Student: The target is a bacterial SseB N-terminal domain-containing protein: MTAIDKALEIFRQDTNNQENQSQFFDLFLNTTFFVPIVPEDEKEKAGISAGQGVLPLVIEAEGCDYLMLFDSRERMNAWADAEIECVEVPGFLLAATSEPPLCWALNVGTDHSKQFVPEEIVWLKEAVERCQAEAEAAEKAEAGANEN

The starting minibinder is: SPSYSPAERRLAERLRRGFREARELLRTDPEYREIAAVFAAIMQGERRPRTPNGETYPEYLRRRR

The two are predicted to dock like this:
């Protein structure tokens, strides 16, 4: 039982509770996730550029494209039934970089899985953008105060 | 700190490119779609899903080397 599992369970007990929803989303944004990627040699075989990029594993299910996310390497490897390559990404960066219609599938293969639809991801991206804008405004206010 | 570090910005650039490329490959590349089909079955509750050729993902990777 991870911290993400506990927060998700509490949110699901009363989905109309906005405080519990916000606590889950805030925890998500501040958690680092394991994102499976295609190994470098398979990337070259697929004809993808030899650049410094990563090729995440994205799957299609029920008309949606899902990025796979795991809150532990053990969960990721159990899902794959293998040790697989991954990149570690904080949730706020996942939100900042995901574009509709990309979805997320969190902790698939466990009793605590969650699918994120594009509307949830956009909401999280906008929350990240607001937080960054507020932090920039606070830095400018402090800089102005210090110049006296 | 309100802004992304240089490492985070670099990772973000790589992720944006990678997500776009992965979604294009889902539409255009039979080999990538074969991998994706194995993992899609897991999302629907199958344990130890197999490719159309009957391989687990580790077996598939060994064959593709």
């Amino acid at each position: 039982m991870t911290a993400i599992d506990k927060a998700l369970e509490i949110f699901r007990q009363d989905t109309n509770n906005q405080e519990n929803q916000s606590q889950f989303f805030d925890l998500f944004l501040n958690t680092t996730f394991f994102v499976p990627i295609v190994p470098e040699d398979e990337k070259e075989k697929a004809g993808i550029s030899a650049g410094q990029g990563v090729l995440p594993l994205v799957i299609e299910a029920e008309g949606c494209d899902y990025l796979m996310l795991f809150d532990s390497r053990e969960r990721m490897n159990a899902w794959a039934d293998a040790e697989i390559e991954c990149v570690e990404v904080p949730g706020f960066l996942l939100a900042a970089t995901s574009e509709p219609p990309l979805c997320w599938a969190l902790n698939v293969g466990t009793d605590h899985s969650k699918q994120f639809v594009p509307e949830e991801i956009v909401w999280l991206k906008e929350a990240v953008e607001r937080c960054q804008a507020e932090a920039e405004a606070a830095e400018k206010a402090e800089a102005g105060a210090n110049e006296n | 700190s309100p802004s992304y570090s240089p490492a985070e910005r670099r990772l973000a650039e790589r992720l944006r490119r990678g997500f776009r490329e992965a979604r294009e490959l889902l539409r255009t590349d039979p080999e990538y779609r074969e991998i994706a089909a194995v993992f899609a079955a897991i999302m629907q509750g199958e344990r130890r899903p197999r490719t159309p050729n009957g391989e687990t993902y580790p077996e598939y990777l060994r064959r593709r080397r």

Where do they meet?

Tutor: Binder helix 1 lies along target Val89, Leu93 and Thr97. Helix 2 covers target Leu57, Ile59 and Trp79, and the following loop reaches target Asp81. Every structure and binding effect here is a computed judgment, not a measurement.

Student: Call the best design so far the template. Binder Leu11 touches target Val89 and Leu93, Leu15 touches target Val89 and Thr97, and Arg48 pairs with target Asp81. Suppose a trial swaps Leu11 to Ile, Leu15 to Met and Arg48 to Met?

Tutor: Predicted binding weakens sharply, with no reliable pose. Reshaping the leucines may spoil their fit, but no swap can be singled out.

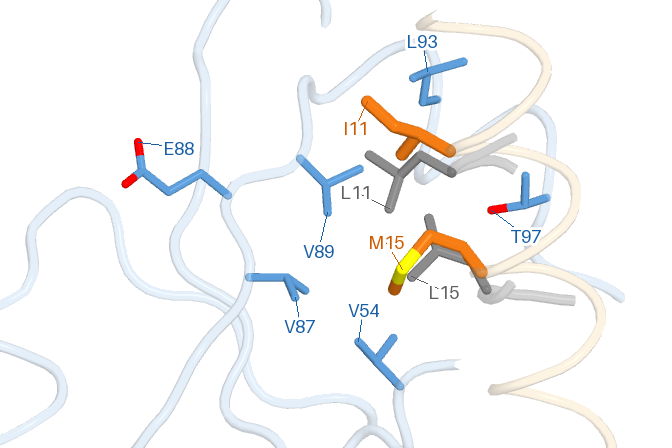
Leu11 to Ile and Leu15 to Met near target Val89, Leu93 and Thr97, with old side chains gray, new ones orange and target residues blue. Each close-up shows one of several predicted models, with close polar atoms joined by dashes; the text counts only contacts that most of the models share.

Student: Binder Ser3 has no steady contact, Ile42 meets target Trp79, and Pro58 meets target Ala82. Do Ser3 to Asp, Ile42 to Gly and Pro58 to Asp gain or lose affinity?

Tutor: They gain predicted affinity, giving a new template. The new residues make little contact, but binder Pro49 now rests on target Trp79 and Ala80, and binder Arg50 pairs with target Asp81. Perhaps the swaps together let that loop settle closer.

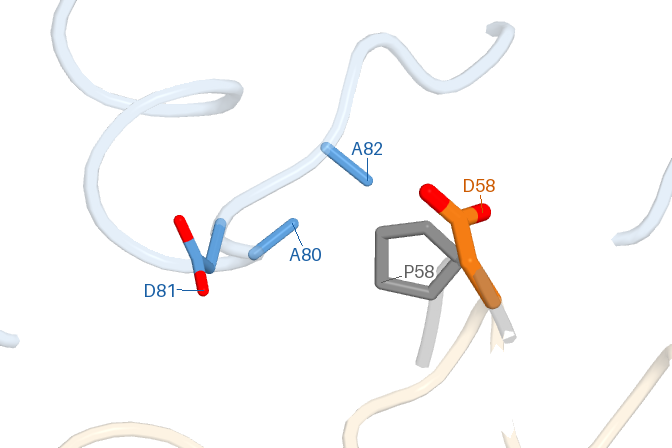
Pro58 to Asp near target Ala80, Asp81 and Ala82.

Student: Binder Arg16 touches target Thr97, Glu31 touches target Ala46, and Phe39 sits among target Leu57, Ile59, Trp79 and Ala80. Would Arg16 to Ala, Glu31 to Thr and Phe39 to Tyr be preferred?

Tutor: No, the template is predicted to bind better. Binder Ala16 only grazes target Thr97, Thr31 adds target Ile48, and Tyr39 keeps its neighbours. Lost packing or a hydroxyl in a greasy pocket could be responsible.

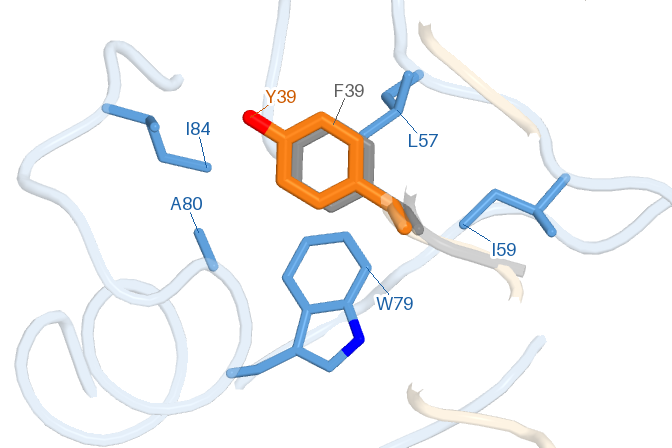
Phe39 to Tyr among target Leu57, Ile59, Trp79 and Ala80.

Student: Binder Gly45 has no steady partner, Asp58 grazes target Asp81 and Ala82, and Arg65 lies near the like-charged target Lys45. How would Gly45 to Phe, Asp58 to Tyr and Arg65 to His shift binding?

Tutor: It would likely weaken greatly, and placement becomes uncertain. The old contacts explain little; perhaps the loop needs glycine's flexibility.

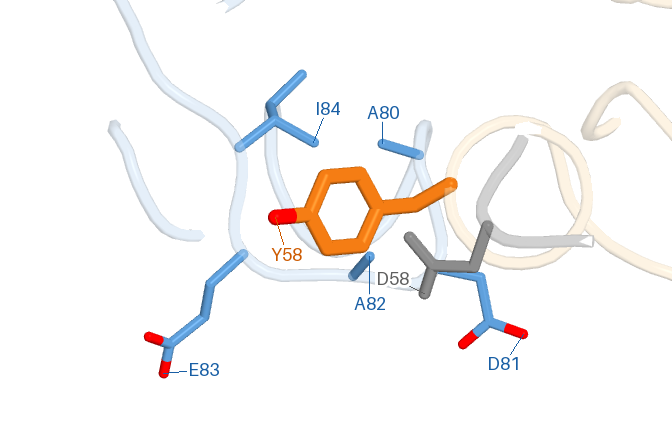
Asp58 to Tyr near target Asp81 and Ala82.

Student: Binder Leu25 touches target Leu55, while Tyr32 meets target Ile48 and Leu55 and hydrogen-bonds to the backbone of target Pro56 and Val58. With Leu15 to Val, Leu25 to Phe and Tyr32 to Arg, would binding strengthen?

Tutor: No, it is predicted to weaken severely, with no dependable arrangement. Arginine probably cannot reproduce tyrosine's combined packing and hydrogen bonding, though the other swaps may contribute.

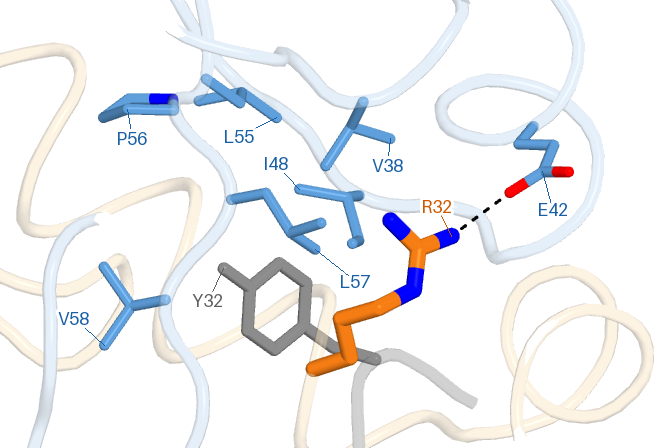
Tyr32 to Arg near target Leu55, Pro56 and Val58.

Student: Binder Ala22 nestles against target Pro56 and Val58. Suppose Ala22 to Asp comes alone?

Tutor: Expected binding falls steeply, and no trustworthy pose emerges. This snug, nonpolar spot probably cannot accommodate a larger, charged group.

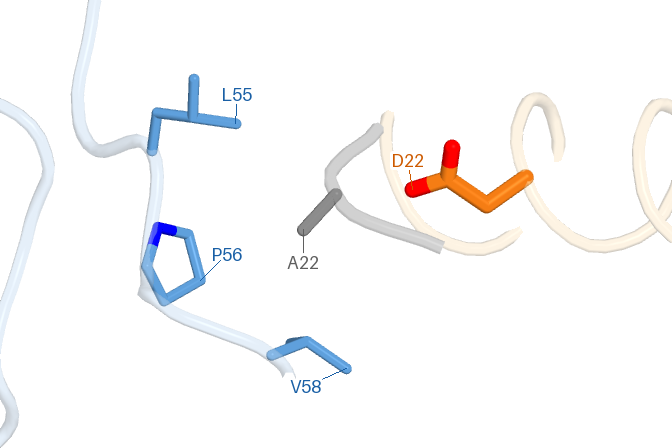
Ala22 to Asp, overlaid on the earlier pose, near target Pro56 and Val58.

Student: Binder Glu8 touches target Phe92 and Leu93. Binder Arg23 pairs with target Asp65 and touches Pro101 and Leu102 there; binder Arg50 pairs with target Asp81. Do Glu8 to Asp, Arg23 to Ile and Arg50 to Tyr gain affinity?

Tutor: They lose much predicted affinity, and the binder shifts. Binder Asp8 just brushes its partners, Ile23 keeps only target Leu102, and Tyr50 skims target Lys114 and Gln115. Both salt bridges vanish, along with binder Arg48's bridge and Pro49's packing, suggesting that charge pairing helps position the binder.

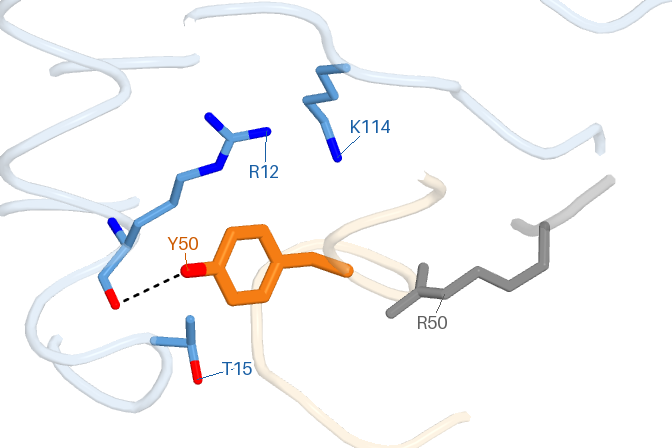
Arg50 to Tyr, with the old binder overlaid on the new pose, near target Arg12, Thr15 and Lys114.

Student: Binder Met43 lies among target Ile59, Ala61, Tyr66 and Met68. Would Met43 to Leu be preferred?

Tutor: No, neither is predicted to bind better, so the template stays. Leucine keeps those neighbours and adds target Val108. Either hydrophobic side chain apparently suits this pocket.

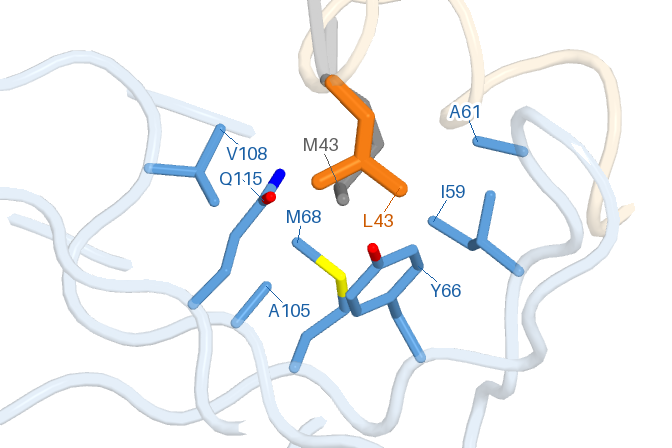
Met43 to Leu among target Ile59, Tyr66, Met68 and Val108.

Student: Binder Tyr4 lies against target Phe92 and Leu93 and hydrogen-bonds to target Gln132. Binder Ile35 grazes target Val38, Ala46, Ile48 and Leu57. How would Tyr4 to Asn, Ile35 to Val and Pro49 to Val shift binding?

Tutor: It would probably weaken greatly, leaving the pose unresolved. Losing the aromatic ring or proline's rigidity is a plausible cause.

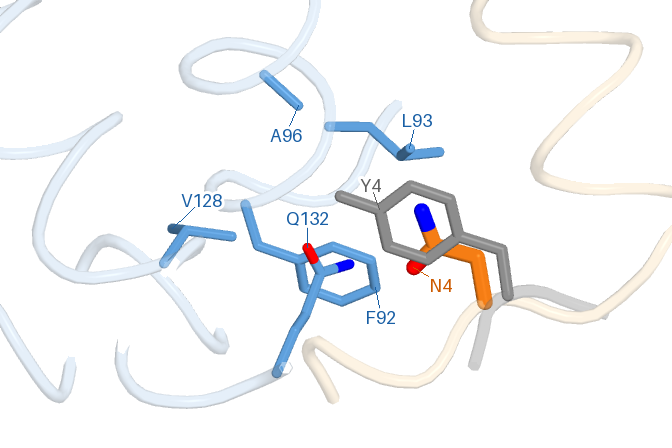
Tyr4 to Asn near target Phe92, Leu93 and Gln132.

Student: If the binder carried only Leu15 to Lys, beside target Val89 and Thr97, would binding strengthen?

Tutor: No, predicted binding drops sharply, without a credible pose. Lysine would likely bury an unpaired charge where leucine fits well.

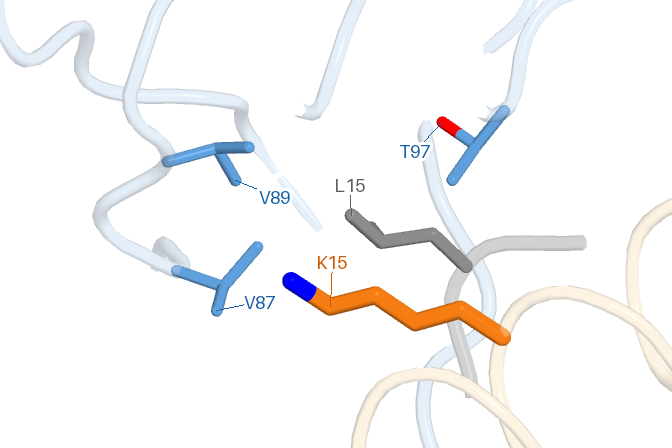
Leu15 to Lys, overlaid on the earlier pose, near target Val89 and Thr97.

Student: Binder Pro49 rests on target Trp79 and Ala80. Suppose the swap is Pro49 to Phe?

Tutor: Binding would likely be far weaker, with no convincing placement. Proline's compact ring may shape the loop in a way other hydrophobic residues cannot.

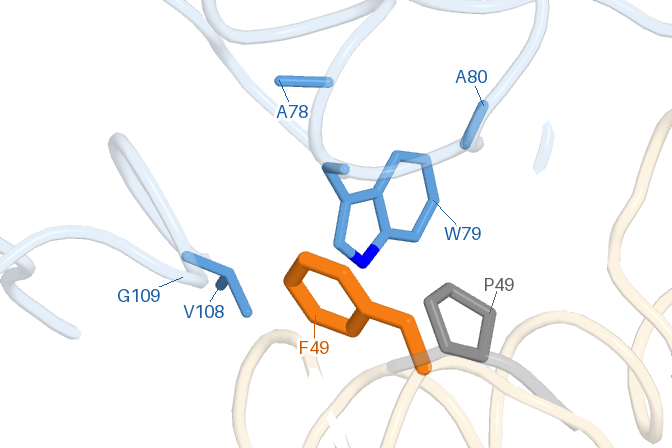
Pro49 to Phe near target Trp79 and Ala80.

Student: Binder Arg17 brushes target Gly51 and Gln52. Does Arg17 to Asn gain or lose affinity?

Tutor: It loses predicted affinity. Asparagine makes no steady contact, though binder Leu15 gains target Leu93. These contacts explain little; asparagine's poorer helix propensity may matter.

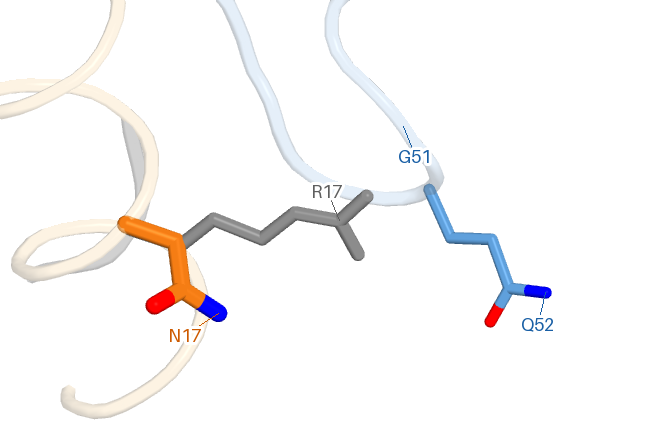
Arg17 to Asn near target Gly51 and Gln52.

Student: Binder Arg48 forms a salt bridge with target Asp81. Would Arg48 to Ser be preferred?

Tutor: No, they are predicted to bind about equally, and the template stands. Serine still touches target Asp81, binder Arg50 presses against it too, and binder Arg27 pairs with target Asp65. Those contacts may compensate.

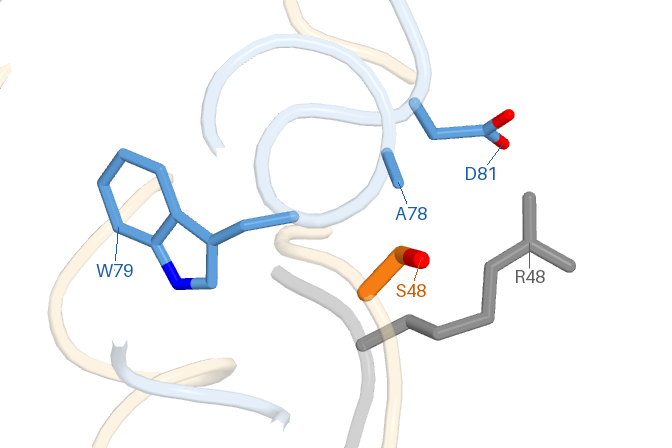
Arg48 to Ser near target Trp79 and Asp81.

Student: Binder Leu11 meets target Val89 and Leu93, while Arg50 and Asp58 face target Asp81. How would Leu11 to Phe, Arg50 to Glu and Asp58 to His shift binding?

Tutor: It would likely weaken. Binder Phe11 keeps its partners, but the pose moves: Glu50 pairs with target Arg12 and His58 meets target Trp123. Binder Glu8, Phe19 and Phe39 each lose a contact, although Arg20 gains a bridge to target Glu99. Repulsion from target Asp81 may drive the move.

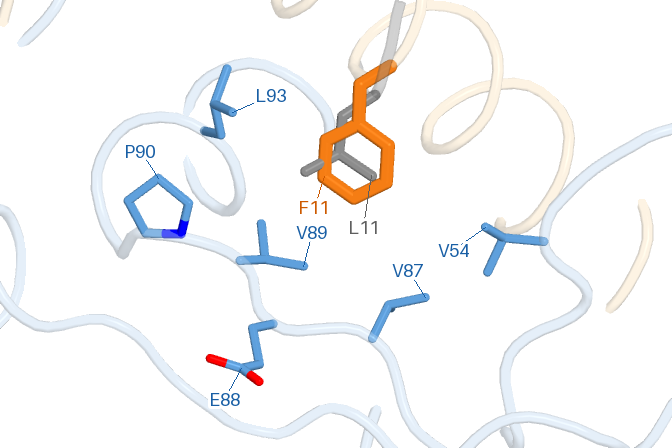
Leu11 to Phe near target Val89 and Leu93.

Student: Binder Val38 has no steady target contact. With Val38 to Ile, would binding strengthen?

Tutor: Yes, it is predicted to, and this becomes the template. Isoleucine makes no steady contact either, so the interface offers no explanation. It might stabilize helix 2.

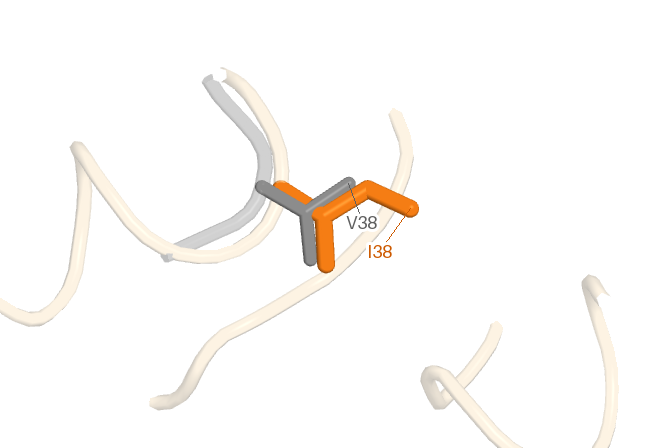
Val38 to Ile, with no target residue close enough to draw.

Student: Binder Leu15 now touches target Val89, Leu93 and Thr97; Phe39 and Pro49 both meet target Trp79 and Ala80. Suppose we swap Leu15 to His, Phe39 to Val and Pro49 to Val?

Tutor: Predicted binding weakens greatly, and the binder cannot be placed reliably. Added polarity, an underfilled pocket or a looser loop could each contribute.

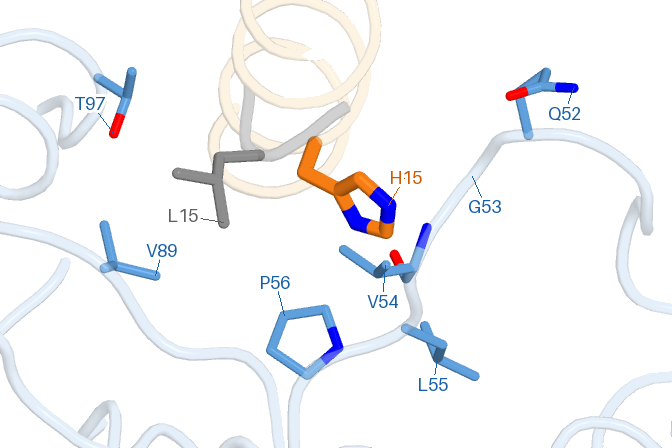
Leu15 to His, overlaid on the earlier pose, near target Val89 and Thr97.

Student: Which design is best overall?

Tutor: The one carrying Ser3 to Asp, Val38 to Ile, Ile42 to Gly and Pro58 to Asp, predicted to bind far better than the start: SPDYSPAERRLAERLRRGFREARELLRTDPEYREIAAIFAAGMQGERRPRTPNGETYDEYLRRRR

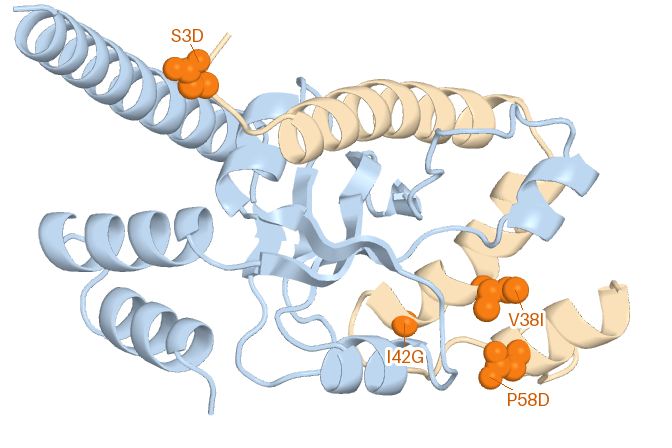
The final complex, with target pale blue, binder pale orange and side chains that differ from the start as orange spheres.

Student: What does this target want from a binder?

Tutor: The predictions favor a close hydrophobic fit edged by positive charges. Single swaps support leucine at binder position 15, small nonpolar alanine at 22, proline at 49, arginine at 17 and isoleucine at 38. Position 43 accepts methionine or leucine, and Arg48 seems dispensable with Arg50 present.

Grouped swaps more tentatively support binder aromatics Tyr4, Tyr32 and Phe39, plus Arg23 and Arg50 facing target Asp65 and Asp81. Binder Phe19, never swapped, nestles among target Pro56, Leu67 and Leu102. The predictions argue against charge at binder positions 15 and 22, bulk at 49, and probably an acid at 50.